# Nanobody design against a Spo0A C-terminal domain protein

An arginine on a helix, with its long, positively charged side chain, distinguishes this site on the sporulation initiation factor Spo0A C-terminal domain-containing protein of Cuneatibacter sp. NSJ-177. The binder is a nanobody (VHH). All structures and binding outcomes here are computed estimates, and none has been measured.

Target sequence: MYTKLVKSVILRIAGRPTAIGYRQLTKAVTLVYQSGGTDRNLTTVIYPQIAEEMGSTPQTVARNIARAVEDCWEHGDRKNLEGIARRRLNEKPSPGELIYYIYQYCADMLDGRIKQ

Starting nanobody: QVQLQESGGGLVQAGGSLRLSCAASGNIGSNDPMGWYRQAPGKEREFVAGIVDPSDIDYADSVKGRFTISRDNAKNTVYLQMNSLKPEDTAVYYCAVIDTNASRSTPLYFYWGQGTQVTVSS

The predicted pose of the binder on its target:
Amino acid sequence: MYTKLVKSVILRIAGRPTAIGYRQLTKAVTLVYQSGGTDRNLTTVIYPQIAEEMGSTPQTVARNIARAVEDCWEHGDRKNLEGIARRRLNEKPSPGELIYYIYQYCADMLDGRIKQ
Amino acid sequence: QVQLQESGGGLVQAGGSLRLSCAASGNIGSNDPMGWYRQAPGKEREFVAGIVDPSDIDYADSVKGRFTISRDNAKNTVYLQMNSLKPEDTAVYYCAVIDTNASRSTPLYFYWGQGTQVTVSS
Repeated sequence: MYTKLVKSVILRIAGRPTAIGYRQLTKAVTLVYQSGGTDRNLTTVIYPQIAEEMGSTPQTVARNIARAVEDCWEHGDRKNLEGIARRRLNEKPSPGELIYYIYQYCADMLDGRIKQ
Repeated sequence: QVQLQESGGGLVQAGGSLRLSCAASGNIGSNDPMGWYRQAPGKEREFVAGIVDPSDIDYADSVKGRFTISRDNAKNTVYLQMNSLKPEDTAVYYCAVIDTNASRSTPLYFYWGQGTQVTVSS
């Protein structure tokens, strides 16, 4: 169920949601959730694990996710992005920031803590 | 757009069983998550169980092994079978649907039912 919520959030913020970076972003958020939110080392843990599962390199995963973050910022719905982050955004978030925003938003949705 | 009709609540003795149903009307996808939440007096609403499909089901730890969620897509209905009920399970039970339709002009929504009372007497 958590992964379904993550995919739904990504579709609301993405410019081009079919890009490979969004699949890798989904996996990154899911891995953070599976660790209970404590395992947030992108370069040493998260990206290497995605790279192994998807037959890639950690550097390629990092680049693809960074491009997805750029696409959200440049071509996506900025109001939905700020809604997911639950704050105003004056600049493009880092990949780590966006992963955390999506993780926390979807965890709170699953717990029924986000009101409409 | 989406309306939820809950049924099956009531009064039951501890150790008993109840089956909750929630029929959804309107345009919901077969892959839209459906679930059950509950709220006891003076407490926050809490997650009970959620289902996307038979391979994607989540339970709160407090109900694992006692409650079973299921879904009938032909009827747009979600069920909660509640066994081995305890007084702690006393709450208003709410059905929910999460609209996952990918529309950039449509906000992300939970649709909520009116709730059905479950009371477990000792």

Numbering is sequential along each chain and follows no antibody scheme. The arginine is the target's Arg12. Each trial alters the parent sequence, the best nanobody so far, and is compared with it.

## 1. Y109F

Y109F in CDR3 leaves predicted binding essentially unchanged. Tyrosine rests against the target's Gln116, whereas phenylalanine only grazes it, and binder Thr100 loses contact with target Ser8. The tyrosine hydroxyl appears dispensable, but the parent sequence stays.

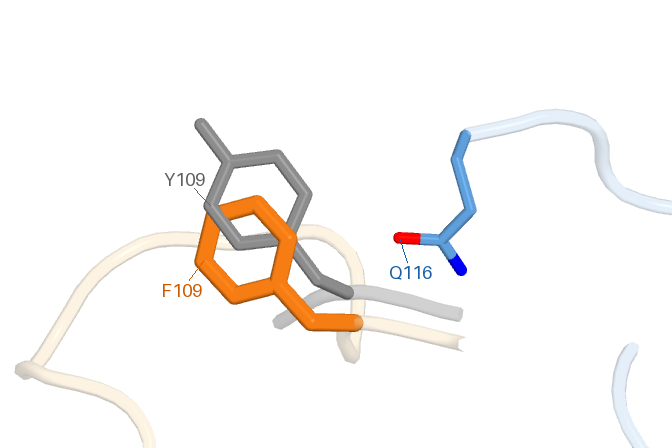
Y109F beside target Gln116, with the old side chain gray, the new one orange and target residues blue. These views use one predicted model apiece and draw its polar contacts as dashes; the discussion ignores those that don't recur across predictions.

## 2. L108Y

L108Y in CDR3 is computed to be unfavorable. Leucine lies against the target's Val9, Tyr105 and Met109, a largely hydrophobic patch. The variant cannot be placed reliably, perhaps because a rigid aromatic ring is too bulky here.

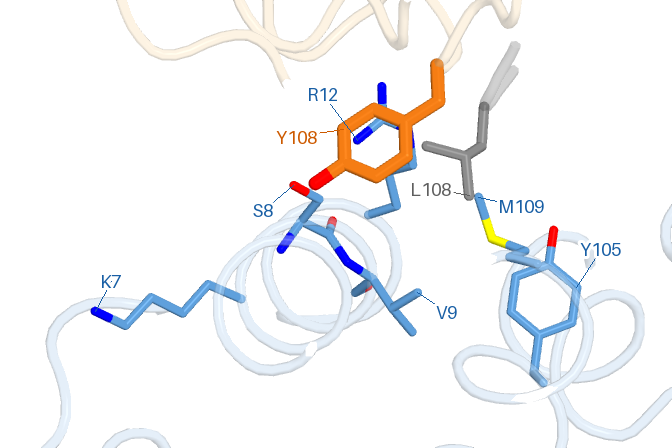
L108Y, overlaid on the parent pose, near target Val9, Tyr105 and Met109.

## 3. L108I

With L108I, predicted binding is improved. Isoleucine keeps the target's Val9 and Met109 and trades Tyr105 for Ser8 and Arg12, while binder Arg104 gains contact with target Leu11. Branching nearer the backbone may fit the same nonpolar volume more closely to the helix. L108I enters the parent sequence.

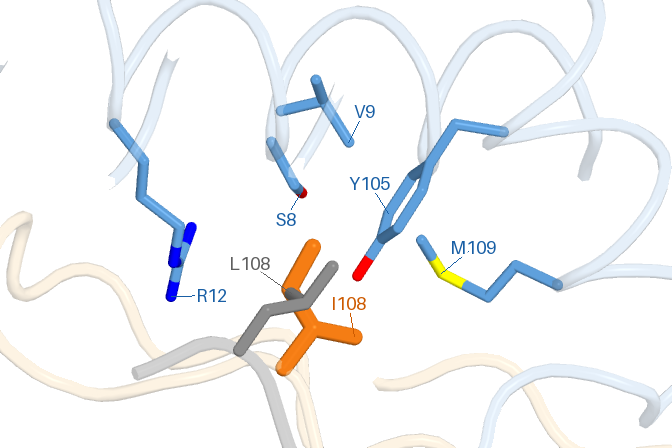
L108I among target Ser8, Val9, Arg12, Tyr105 and Met109.

## 4. D56R and T106V

Together, D56R in CDR2 and T106V in CDR3 are computed to be strongly unfavorable. Asp56 hydrogen-bonds to the backbone of the target's Met1, and the Thr106 backbone to its Arg12. No dependable pose emerges. Arginine cannot replace aspartate as a hydrogen-bond acceptor, but the two effects cannot be separated.

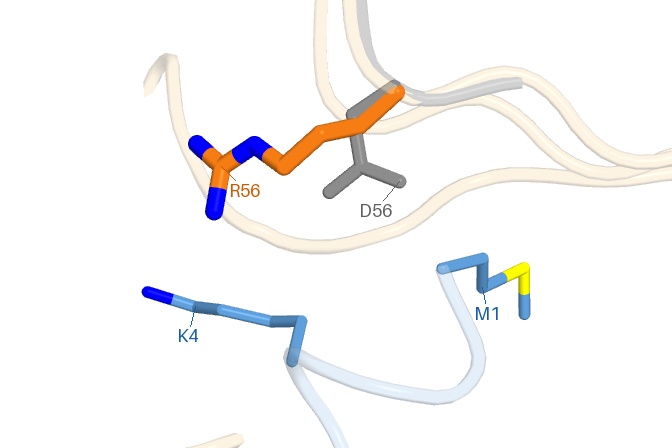
D56R, overlaid on the parent pose, near target Met1 and Lys4.

## 5. R104L

R104L in CDR3 greatly reduces predicted binding. Arginine hydrogen-bonds to the backbone of the target's Leu11 and Ala14 and leans on Leu11 and Pro17. The variant's placement is uncertain, but leucine's side chain cannot donate hydrogen bonds, which probably explains the loss.

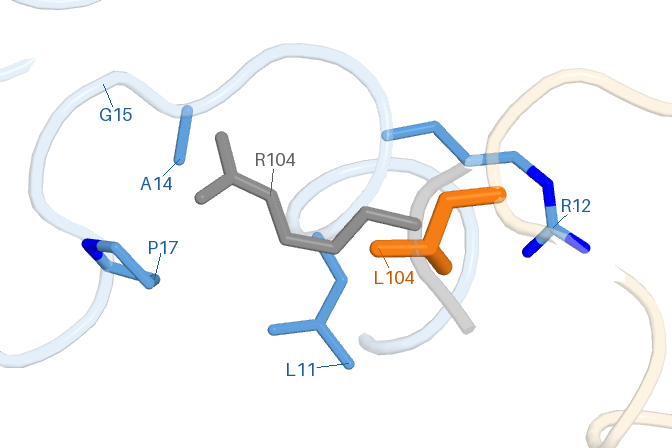
R104L near target Leu11, Ala14 and Pro17.

## 6. I108V

Predicted binding is reduced by I108V. Isoleucine touches the target's Ser8, Val9, Arg12 and Met109, while the valine variant has no reliable pose. Valine branches the same way but is one carbon smaller, suggesting that the patch also needs sufficient reach.

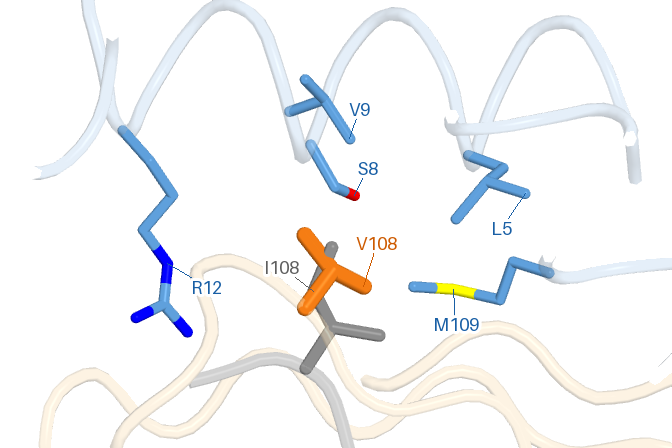
I108V near target Ser8, Val9, Arg12 and Met109.

## 7. V52Y

V52Y in CDR2 is computed to be highly unfavorable. Valine sits against the target's Met1 and Lys4. With tyrosine, the model settles on no clear arrangement, plausibly because the ring crowds the target's N terminus.

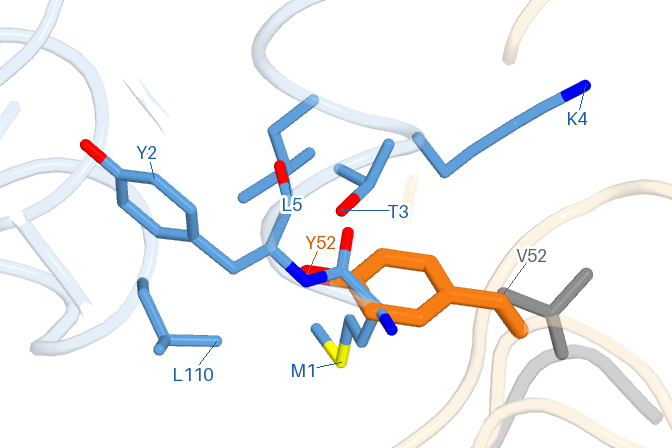
V52Y, overlaid on the parent pose, near target Met1, Lys4 and Leu5.

## 8. T100I and T106P

Combining T100I and T106P in CDR3 lowers predicted binding. Thr100 touches the target's Ser8, and both threonines hydrogen-bond to its Arg12 through their backbones. The variant's pose is unresolved. Added bulk or proline's rigidity could disturb the loop, though neither change is isolated.

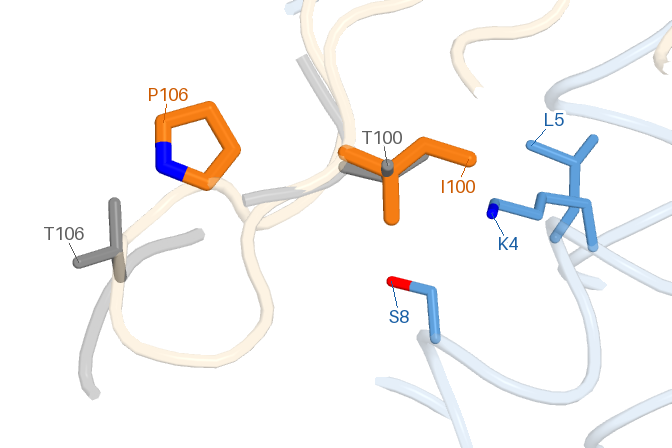
The T100I and T106P variant near target Lys4, Leu5 and Ser8.

## 9. N101Y

N101Y in CDR3 is computed to be unfavorable. Asn101 bonds to the target's Arg12 through its backbone, and the variant lacks a trustworthy pose. Tyrosine has the same backbone atoms, so this contact alone does not explain the result.

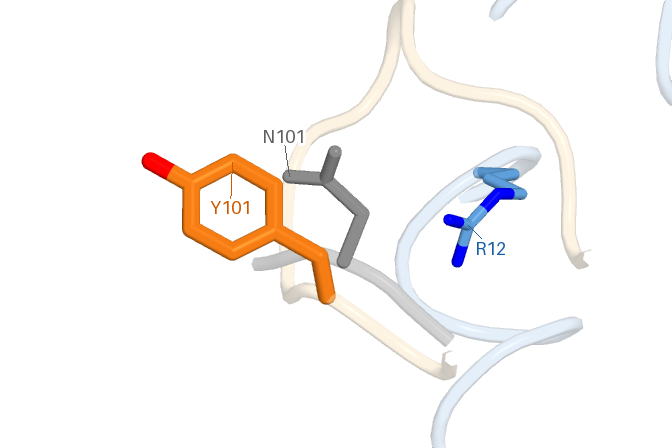
N101Y near target Arg12.

## 10. D58K and S103D

With D58K in CDR2 and S103D in CDR3, predicted binding falls sharply. Asp58 touches the target's Met1 and hydrogen-bonds to the backbone of Met1 and Tyr2, while the Ser103 backbone bonds to target Arg12. The variant cannot be positioned with confidence. Lysine removes an acceptor, but either change could be responsible.

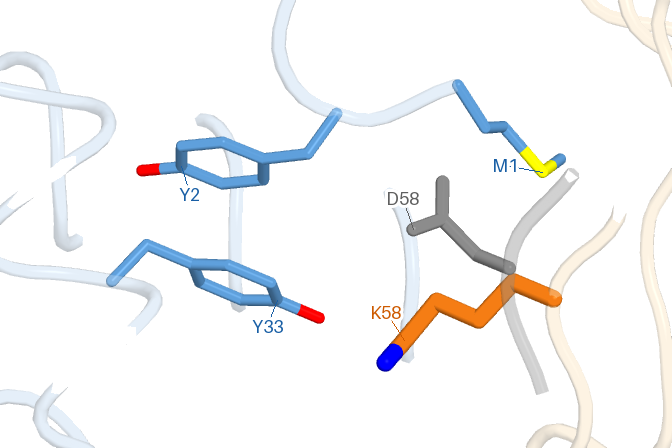
D58K near target Met1, Tyr2 and Tyr33.

## 11. T106Y

T106Y is computed to be strongly unfavorable. The threonine backbone bonds to the target's Arg12, and no convincing pose is found with tyrosine. A rigid ring may be hard to accommodate in this part of CDR3.

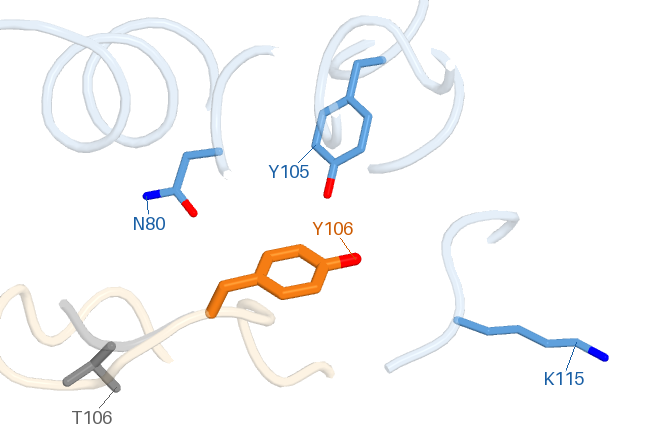
T106Y, overlaid on the parent pose, near target Asn80, Tyr105 and Lys115.

## 12. T106R

Predicted binding is greatly improved by T106R, which joins the parent sequence. Arginine gives up threonine's backbone bond and only brushes the target's Arg12, so its own contacts do not explain the gain.

Nearby, binder Ala102 now meets target Ser8 and Arg12, and the Arg104 backbone bonds to Arg12. Contacts from binder Arg104, Ile108 and Tyr109 to target Leu11, Arg12 and Gln116, respectively, are lost. The benefit may come from a rearrangement of CDR3.

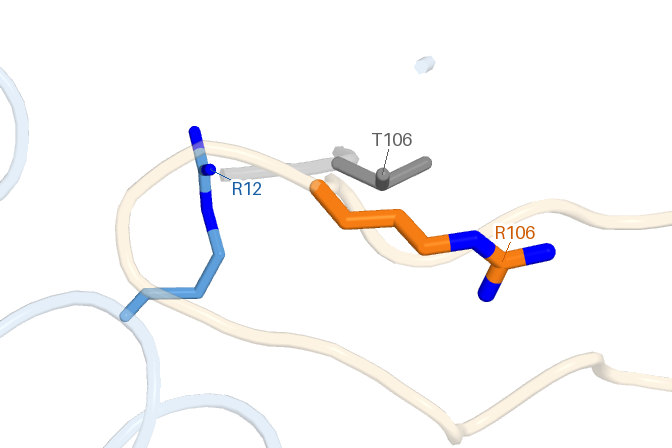
T106R beside target Arg12.

## 13. P33I and F110L

The pairing of P33I in CDR1 and F110L in CDR3 is computed to be favorable, and both are carried forward. Proline touches the target's Met1 and Lys4, and isoleucine keeps only Met1. Phenylalanine lies on target Met109, whereas leucine just skims Ile114 and Gln116.

Binder Ile98 picks up Met109, and binder Tyr37 and Asp56 gain contact with target Gly112 and Met1, respectively. Binder Phe47 leaves target Leu110, and Asp58 loses its hydrogen bonds. Broader repacking may underlie the gain, which cannot be assigned to either change alone.

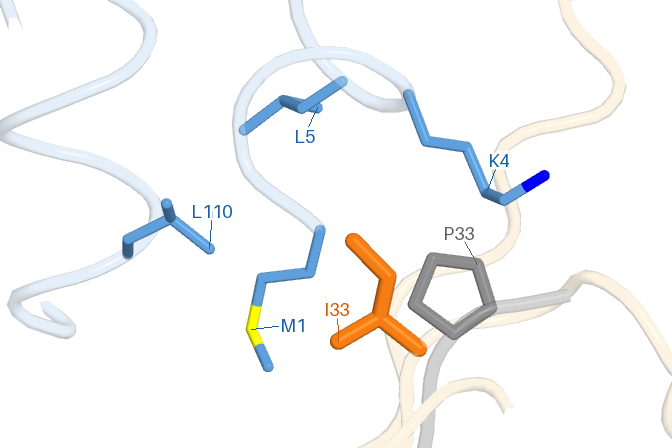
P33I near target Met1, Lys4, Leu5 and Leu110.

## 14. T100H and P107Y

T100H with P107Y, both in CDR3, markedly reduces predicted binding. Histidine trades threonine's contact with the target's Lys4 for Leu5 and Ser8, adding hydrogen bonds to Ser8 and Arg12. Tyrosine's backbone bonds to Arg12, which proline hardly reaches.

The pose shifts, and binder Asp56 and Arg106 form salt bridges with target Lys4 and Asp77, respectively. However, binder Val52 leaves Met1, and Ala102 leaves Ser8 and Arg12. The new polar contacts apparently fail to compensate for the lost fit.

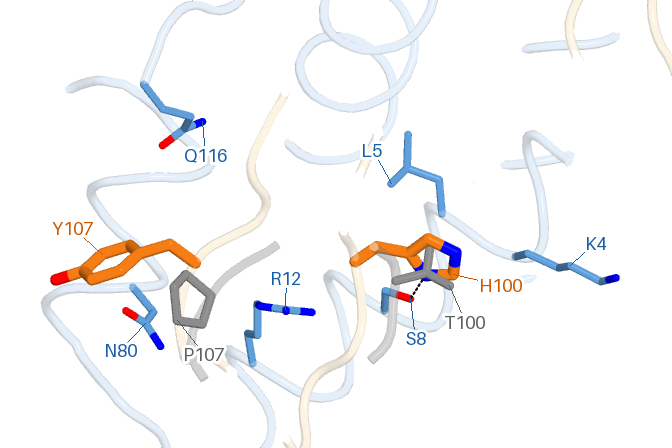
T100H and P107Y near target Lys4, Leu5, Ser8 and Arg12.

## 15. S103N and I108M

S103N and I108M together are computed to be very unfavorable. Asparagine loses serine's backbone bond to the target's Arg12. Methionine keeps target Leu5, Val9 and Met109 and reaches Arg12 and Tyr105, but loses isoleucine's Ser8 contact and backbone bond to Gln116. Binder Thr100 also leaves target Lys4. A looser fit along the helix is plausible, with either change possibly contributing.

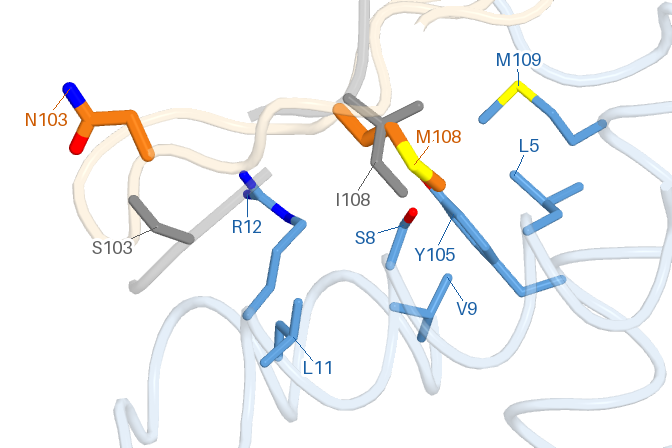
I108M and S103N near target Leu5, Ser8, Val9, Arg12 and Met109.

## 16. S103D and R106N

Predicted binding is much reduced by S103D with R106N. The backbone bond to the target's Arg12 disappears at position 103 and appears at 106, and aspartate forms no salt bridge with Arg12. Binder Ala102 leaves target Ser8 and Arg12, while Arg104 regains target Leu11. This resembles a partial reversal of trial 12, although neither change is tested alone.

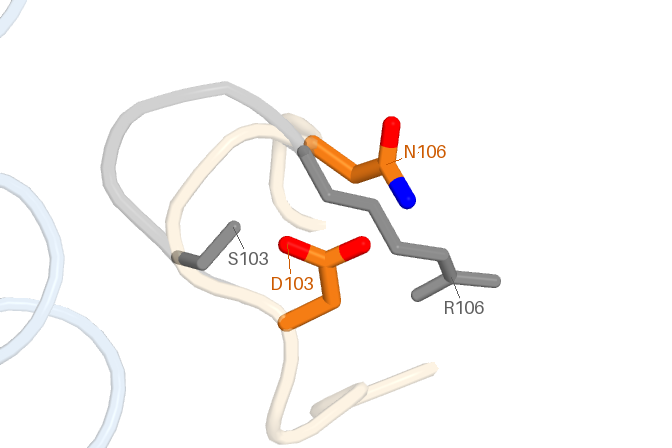
S103D and R106N, with the parent overlaid on the new pose and no target residue close enough to draw.

## 17. S105D

S105D in CDR3 leaves predicted binding about the same. Serine and aspartate both make only glancing contact with the target's Arg12, so the added charge seems to find no partner. The parent sequence is retained.

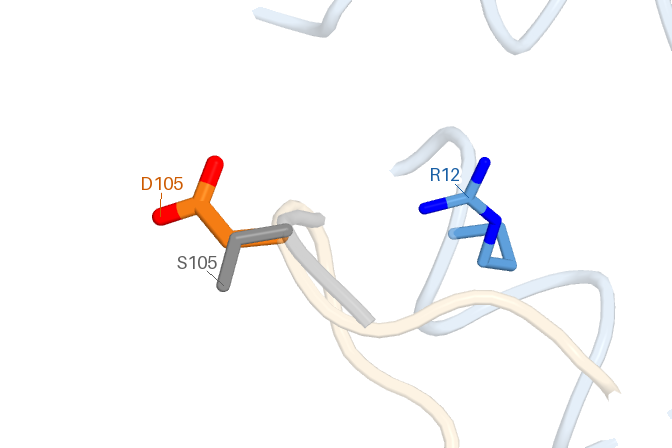
S105D beside target Arg12.

## What the target favors

The best design carries P33I, T106R, L108I and F110L. Its modelled interface is confident, and its predicted binding is far better than at the start.

Final nanobody: QVQLQESGGGLVQAGGSLRLSCAASGNIGSNDIMGWYRQAPGKEREFVAGIVDPSDIDYADSVKGRFTISRDNAKNTVYLQMNSLKPEDTAVYYCAVIDTNASRSRPIYLYWGQGTQVTVSS

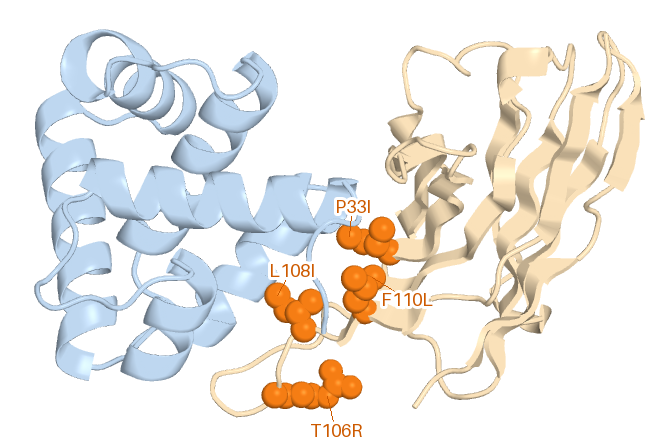
The final complex, with the target pale blue, the binder pale orange and side chains that differ from the start as orange spheres.

The predictions favor a medium-sized, branched hydrophobic residue at binder position 108, with isoleucine covering the target's Leu5, Ser8, Val9 and Met109. Around target Arg12, they favor small Ala102 and backbone hydrogen bonds from Ser103 and Arg104. The Arg104 side chain also supplies a donor, finally reaching the backbone of target His75. Arginine is preferred at 106, probably for an indirect effect on the loop.

At the target's Met1, the favored arrangement combines aliphatic Ile33 and Val52 with acidic Asp56 and Asp58, though the evidence for 33, 56 and 58 comes from paired changes. Framework Tyr37, never varied, contacts target Leu110 through Gly112.

The predictions argue against tyrosine at binder positions 52, 101, 106 and 108, valine at 108 and leucine at 104. Less certainly, they disfavor positive charge at 56 or 58 and replacing Thr100 or Ser103. Overall, they favor preserving the fit of CDR3 against the Arg12 helix over simply adding polar contacts.